Designing a minibinder for a bacterial four-helix bundle

The target is a bacterial four-helix bundle protein, and the binder is an 86-residue helical miniprotein. All structures and binding effects here are computational predictions, with no experimental measurements behind them.

Target sequence: MAVVHFYFALPNSTIAQVLGKQVLRSATSVGKHYREACRAKSSADFVSKLEGGLQKLDETGYWLELLQDAEIANADRIKPLAVETNELLSIFVSVVKSVKFPARA

Starting binder: SSFKEVIEKMAKLLLDQVKKRDESGESVLAQAHLMEYPADPAVMQGVSEELKKEIKKQLEKILEQAKKKGDKEAIEIAERRLKELQ

Computed backbone of the complex, before any changes:
């Protein structure tokens, strides 16, 4: 979880701490939803949990954009997290779609 | 071909993303962090033996690269995950 190390590197300003806590909360929630999805007992439970992870990935991306736009955090520290967030989002969308809309003749 | 196939597909997609980062020369630390998804214990218990071998092989490759670069955090992550796969 790279986000924990990212959070501890943020400045102590009020804005950095508020936005940084939002990133930390949403990004760690992605991990929780992923673990729950991997342990699901049914396809419906899996989709429900993974969609929760998707929502938190979208939130994480938003908070990272705010941190970058406000020039609070170093772009070199934000960009790897933003790239990872987008990659996981794309994968989770693809997996959810394959469960909801399986390819069938 | 139901829920277990979905887990297998998800793990393969995540592993393929790590391999793309490897091929592009991306940070070995970033690769190590991303590997925590396909190497999750619940995923490893549910995937085929062939995919387990691929995940282990990629972790070993990341560990070798991390040692060459002296990236202590990436070394720790990769070694911990490989130990869990014993």
């Amino acid at each position: 979880m790279a986000v924990v190390h990212f959070y501890f590197a943020l400045p102590n300003s009020t804005i950095a701490q508020v936005l940084g806590k939002q990133v930390l909360r949403s990004a760690t929630s992605v991990g929780k939803h992923y673990r729950e999805a991997c342990r699901a007992k049914s396809s419906a439970d899996f989709v429900s949990k993974l969609e929760g992870g998707l929502q938190k990935l979208d939130e994480t991306g938003y908070w990272l954009e705010l941190l970058q736009d406000a020039e609070i955090a170093n772009a070199d520290r934000i960009k790897p997290l933003a790239v990872e967030t987008n990659e996981l989002l794309s994968i989770f969308v693809s997996v959810v779609k394959s469960v909801k809309f399986p390819a069938r003749a | 071909s139901s829920f277990k196939e979905v887990i297998e597909k998800m793990a393969k997609l995540l592993l393929d993303q790590v391999k793309k980062r490897d091929e592009s020369g991306e940070s070995v630390l970033a690769q190590a962090h991303l590997m925590e998804y396909p190497a999750d214990p619940a995923v490893m218990q549910g995937v085929s033996e062939e995919l387990k071998k691929e995940i282990k092989k990629q972790l070993e490759k990341i560990l070798e690269q991390a040692k060459k670069k002296g990236d202590k955090e990436a070394i720790e992550i990769a070694e911990r995950r490989l130990k869990e796969l014993q």

The binder's first helix lays F3, V6, I7 and M10 around target F46, and L13 and L14 against target I91, while its Q17 and R21 meet target E87. From the second helix, Y37 rests against target Y34 and L88. Binder D40, A42 and V43 cover the target's stretch from Y34 to R39. Every mutation below is in the binder, and the starting design is the first lead.

1. What does F3->Y + Q17->E + A42->S do? Result: the modelled interface deteriorates sharply, and the binder cannot be placed reliably. Q17 had hydrogen-bonded to target E87, so a glutamate there may be repelled. The other mutations add hydroxyls beside target F46 and C38, and could share the blame.

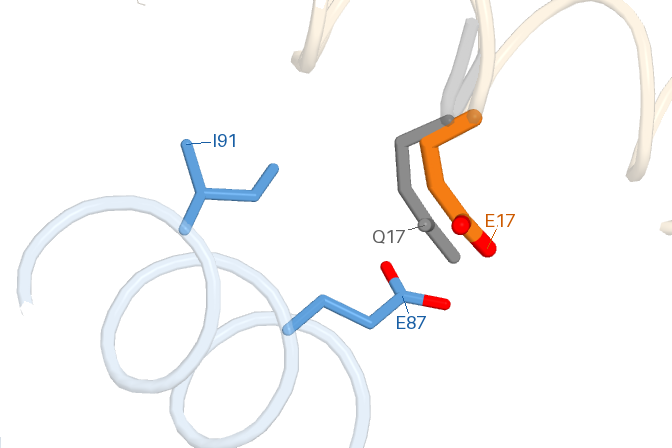
Q17->E overlaid on the earlier pose near target E87 and I91, with the old side chain gray, the new one orange and target residues blue. Each close-up shows one of several predicted models, with close polar atoms joined by dashes; the text follows the consensus of the predictions, so the two can differ.

2. How does F3->L + L14->A + E36->L fare? Result: it is predicted to destabilize the complex greatly, leaving no dependable pose. F3 touched target A40 and F46, and L14 touched target Y34 and I91. Shrinking both plausibly sacrifices buried nonpolar surface, whereas E36 only grazed target M1.

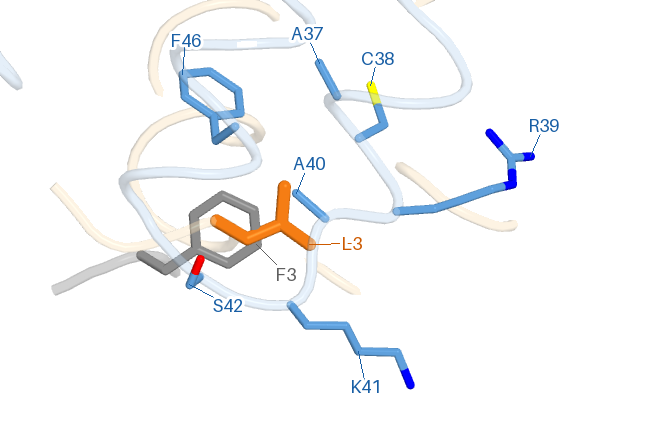
F3->L overlaid on the earlier pose, near target A40 and F46.

3. What about L13->N + E36->L + D40->F? Result: this is expected to hurt badly, and the binder's position becomes uncertain. Phenylalanine cannot keep D40's salt bridges to target R35 and R39, and asparagine replaces a leucine against target I91. Either could matter.

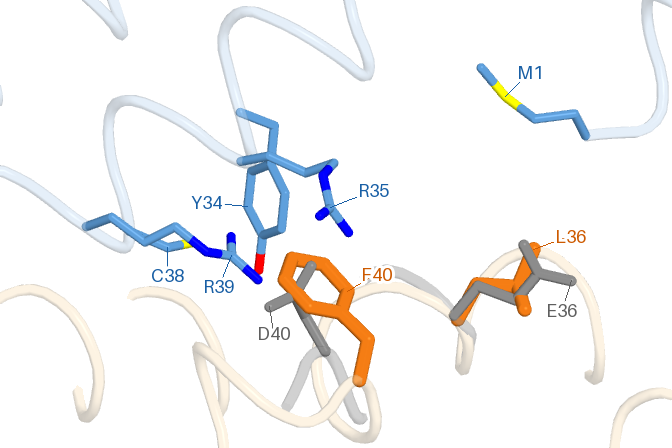
D40->F and E36->L overlaid on the earlier pose, with target M1, R35 and R39.

4. Where does A30->S + L34->M + P38->A take the design? Result: the modelled interface improves, and this becomes the current lead. Binder L34 only brushed target E87 and L88, while the flexible methionine settles against both. Removing proline may also steady the second helix, though A38 still just skims target Y34. Binder S30 makes no lasting contact, and L14 loses target Y34.

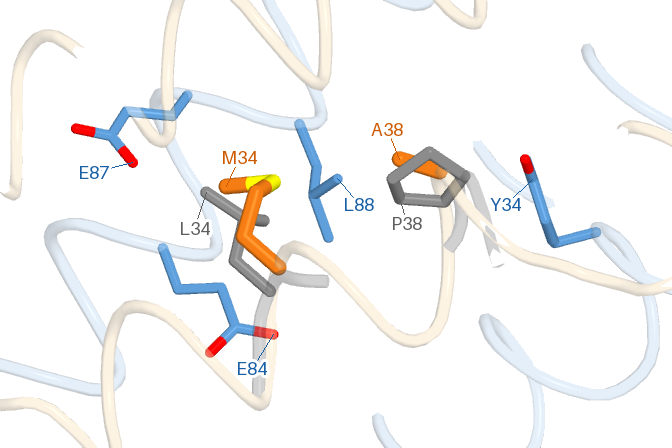
L34->M and P38->A, with target Y34, E87 and L88.

5. What follows from S1->M + F3->H + H33->R? Result: the combination is expected to hurt. Yet binder M1 gains contacts with target S43 and S98, H3 hydrogen-bonds to target A40's backbone, and R33 forms a salt bridge with target E84. These gains do not explain the decline; perhaps histidine suits target F46 less well than phenylalanine.

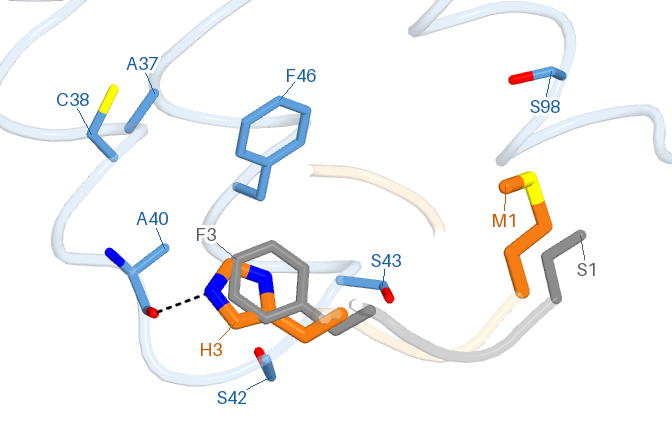
F3->H and S1->M, with target A40, S43, F46 and S98.

6. How does the complex respond to I7->N + Y37->F + E73->R? Result: it is predicted to be strongly destabilized, with no trustworthy arrangement. Asparagine puts a polar group where I7 met target F46. Y37's hydrogen bond to target Y34 uses the binder's backbone, so losing the hydroxyl is no obvious explanation. E73 had only glancing contacts.

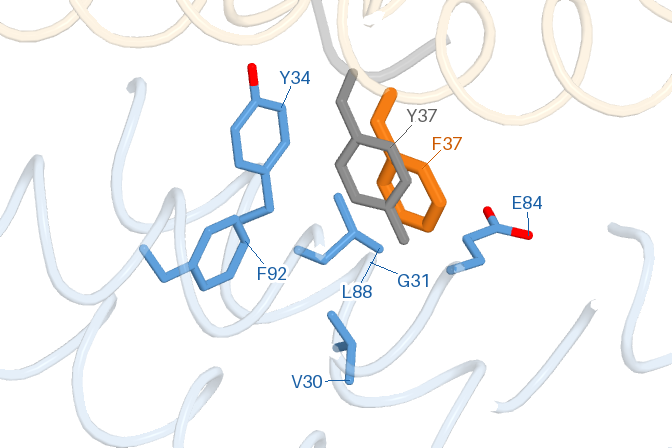
Y37->F, with target Y34, L88 and F92.

7. What happens with M10->K + D40->G + E73->W? Result: the modelled interface deteriorates severely, and docking becomes unreliable. M10 sat among target Y34, F46 and V95, where burying a charge is probably costly. Glycine also removes D40's salt bridge to target R39.

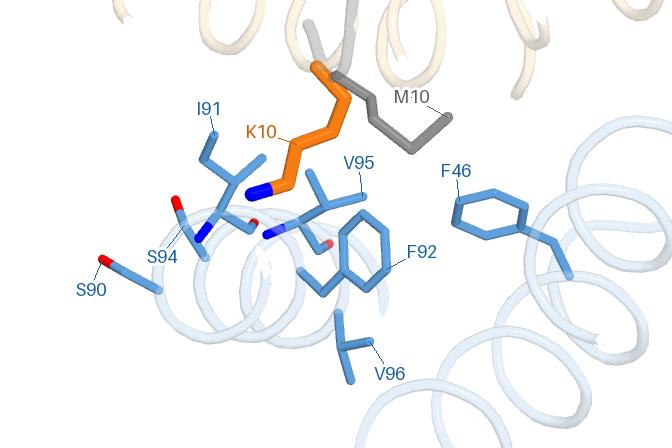
M10->K overlaid on the earlier pose, near target F46 and V95.

8. Does F3->W + V6->M + A38->D change things? Result: it is expected to hurt a great deal, and no convincing pose emerges. Binder F3 and V6 both touched target F46, so enlarging them together may crowd it. Aspartate, a poor helix former, also brings charge near target Y34.

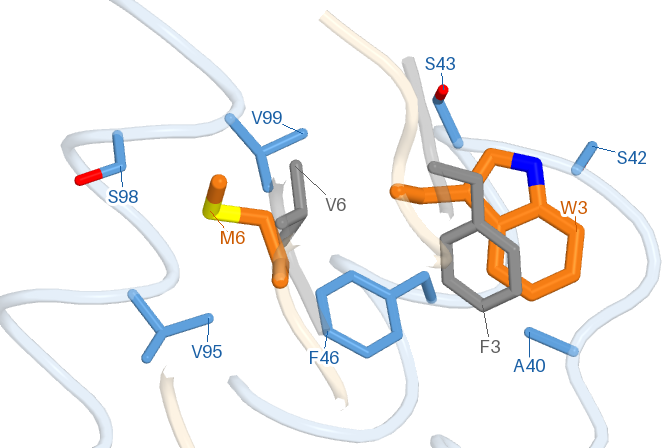
F3->W and V6->M, with target A40, F46 and V99.

9. And L14->K + H33->E + A42->K? Result: a large destabilization is predicted, with the binder's placement unresolved. L14's nonpolar contact with target I91 gives way to a charged residue. Binder K42 could be repelled by target R39, and E33 would lie near target E84.

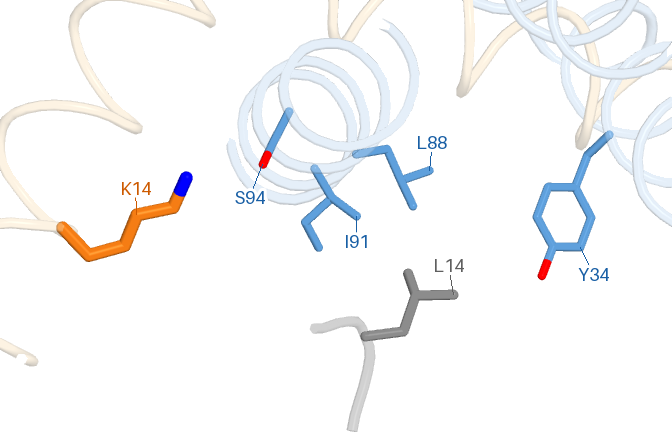
L14->K overlaid on the earlier pose, near target Y34 and I91.

10. What comes of L13->F + A42->K + E73->Q? Result: the modelled interface deteriorates markedly, again without a credible pose. Lysine beside target R39 is a repeat suspect, but a rigid ring replacing L13 against target I91 could also fit poorly.

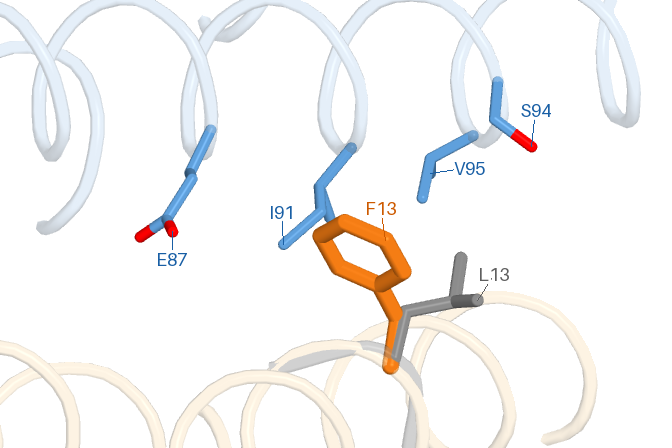
L13->F overlaid on the earlier pose, near target I91, S94 and V95.

11. What is the effect of K9->R + Q17->N + A42->I? Result: the modelled interface is about as good as before, and the current lead stays. Binder R9 adds a hydrogen bond to target S98. N17 keeps the hydrogen bond to target E87, though both it and binder M34 lose packing there. I42 touches target C38 and R39 as alanine did, suggesting room for a larger uncharged residue.

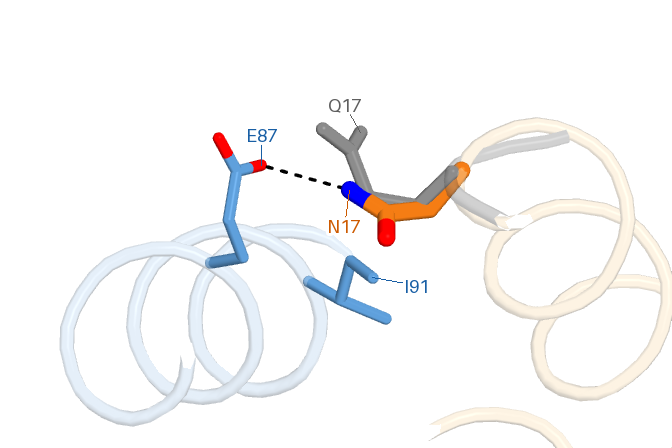
Q17->N, with target E87 and I91.

12. How does F3->H + Q17->Y + Y37->F turn out? Result: it is expected to hurt considerably, leaving the binding mode in doubt. The mutations disturb contacts with target F46, E87 and Y34 at once. F3->H and Y37->F each appeared in an earlier setback, but neither has been tested alone.

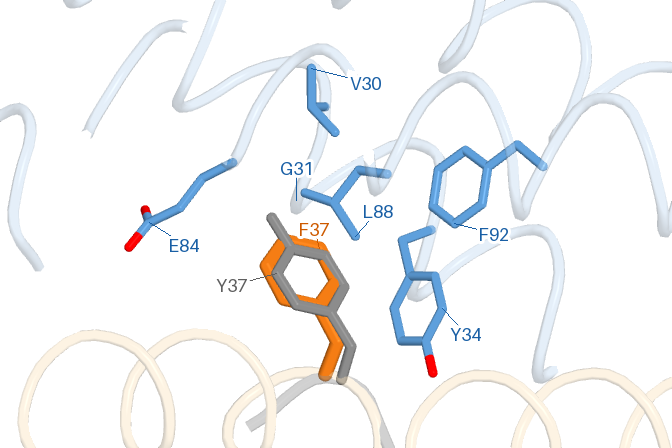
Y37->F, with target V30, Y34 and L88.

13. What does L13->K + R21->Y + V43->L bring? Result: it is predicted to stabilize the complex and becomes the current lead, retaining trial 4's mutations. Binder residue 13 leaves target I91 and hydrogen-bonds to target S94, which lysine's length may allow. Y21 rests on target E87 without arginine's salt bridge, and L43 keeps touching target C38. Binder F3 gains target K41 and S42, and M10 gains target F92. Better packing may outweigh the losses, which include the Q17 hydrogen bond and D40 salt bridge.

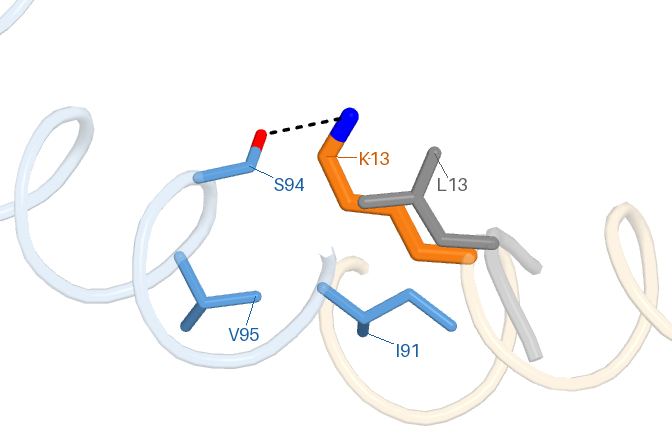
L13->K, with target I91, S94 and V95.

14. What about S1->P + H33->Y + Y37->H? Result: the modelled interface deteriorates steeply, and the binder finds no reliable seat. H33 touched target A2 and hydrogen-bonded to target E84, an arrangement tyrosine may not reproduce. Histidine at binder position 37 offers less nonpolar surface to target Y34 and L88.

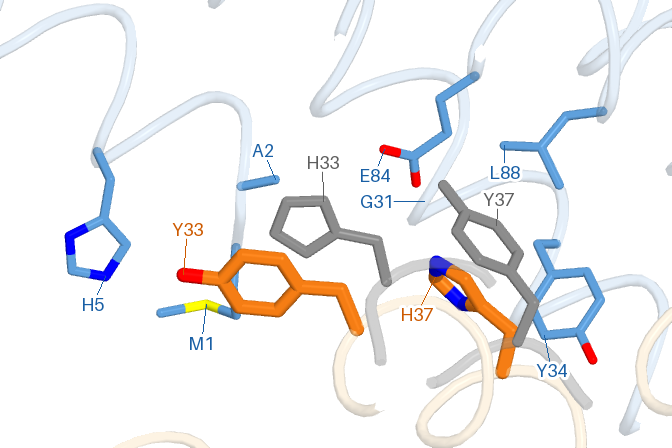
H33->Y and Y37->H, with target A2, Y34, E84 and L88.

15. How does K9->G + A38->E + E73->R play out? Result: this is expected to hurt substantially. Binder G9 loses lysine's hydrogen bond and packing with target S98, and may loosen the helix. R73 still touches target H5 but sits near the like-charged target R77. E38 makes no lasting contact, and binder D40 and A42 leave target C38. A regained salt bridge from D40 to target R35 apparently does not compensate.

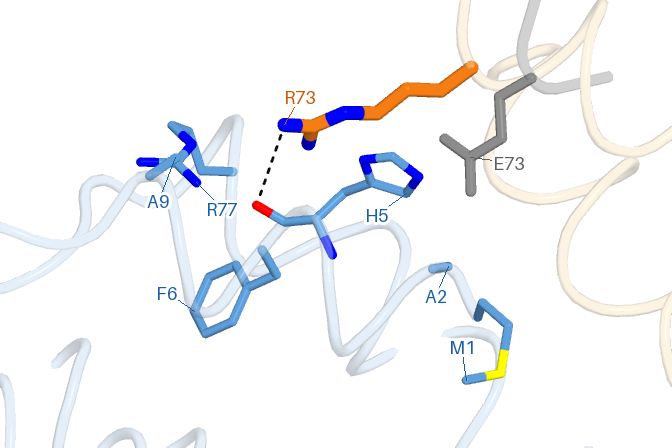
E73->R, with target H5 and R77.

16. What happens with L14->K + Y37->F + E73->D? Result: the complex is predicted to be much less stable, with no clear pose. Lysine again replaces the leucine against target I91, and the shorter aspartate may not reach target H5. The contribution of Y37->F remains unknown.

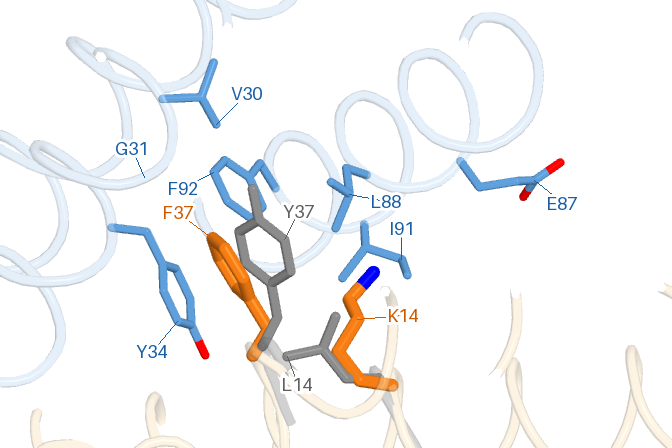
Y37->F and L14->K overlaid on the earlier pose, with target Y34, L88 and I91.

The best design is that of trial 13, carrying L13->K + R21->Y + A30->S + L34->M + P38->A + V43->L. Its interface is confidently modelled and predicted to be far better than the starting one.

Final binder: SSFKEVIEKMAKKLLDQVKKYDESGESVLSQAHMMEYAADPALMQGVSEELKKEIKKQLEKILEQAKKKGDKEAIEIAERRLKELQ

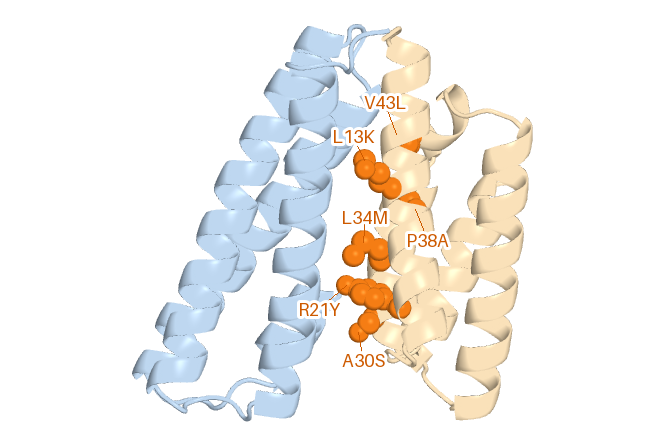
The whole final complex, with the target pale blue, the binder pale orange and side chains that differ from the start as orange spheres.

What does this target want? Mutations always came in groups, so individual preferences are inferences. The predictions favor a nonpolar core: binder F3, V6, I7 and M10 around target F46, L14 against target I91, and M34 and Y37 against target L88. Every variant replacing Y37 fared much worse. Around that core, they favor lysines at binder positions 9 and 13 for target S98 and S94, histidine at 33 for target E84, uncharged residues at 17 and 21 beside target E87, and nonpolar ones at 42 and 43 over target C38.

They weigh against charge at binder positions 10 and 14, acids at 17 and 38, and positive residues at 42 and 73, near the target's arginines. Extra salt bridges alone are no guarantee of better predicted binding.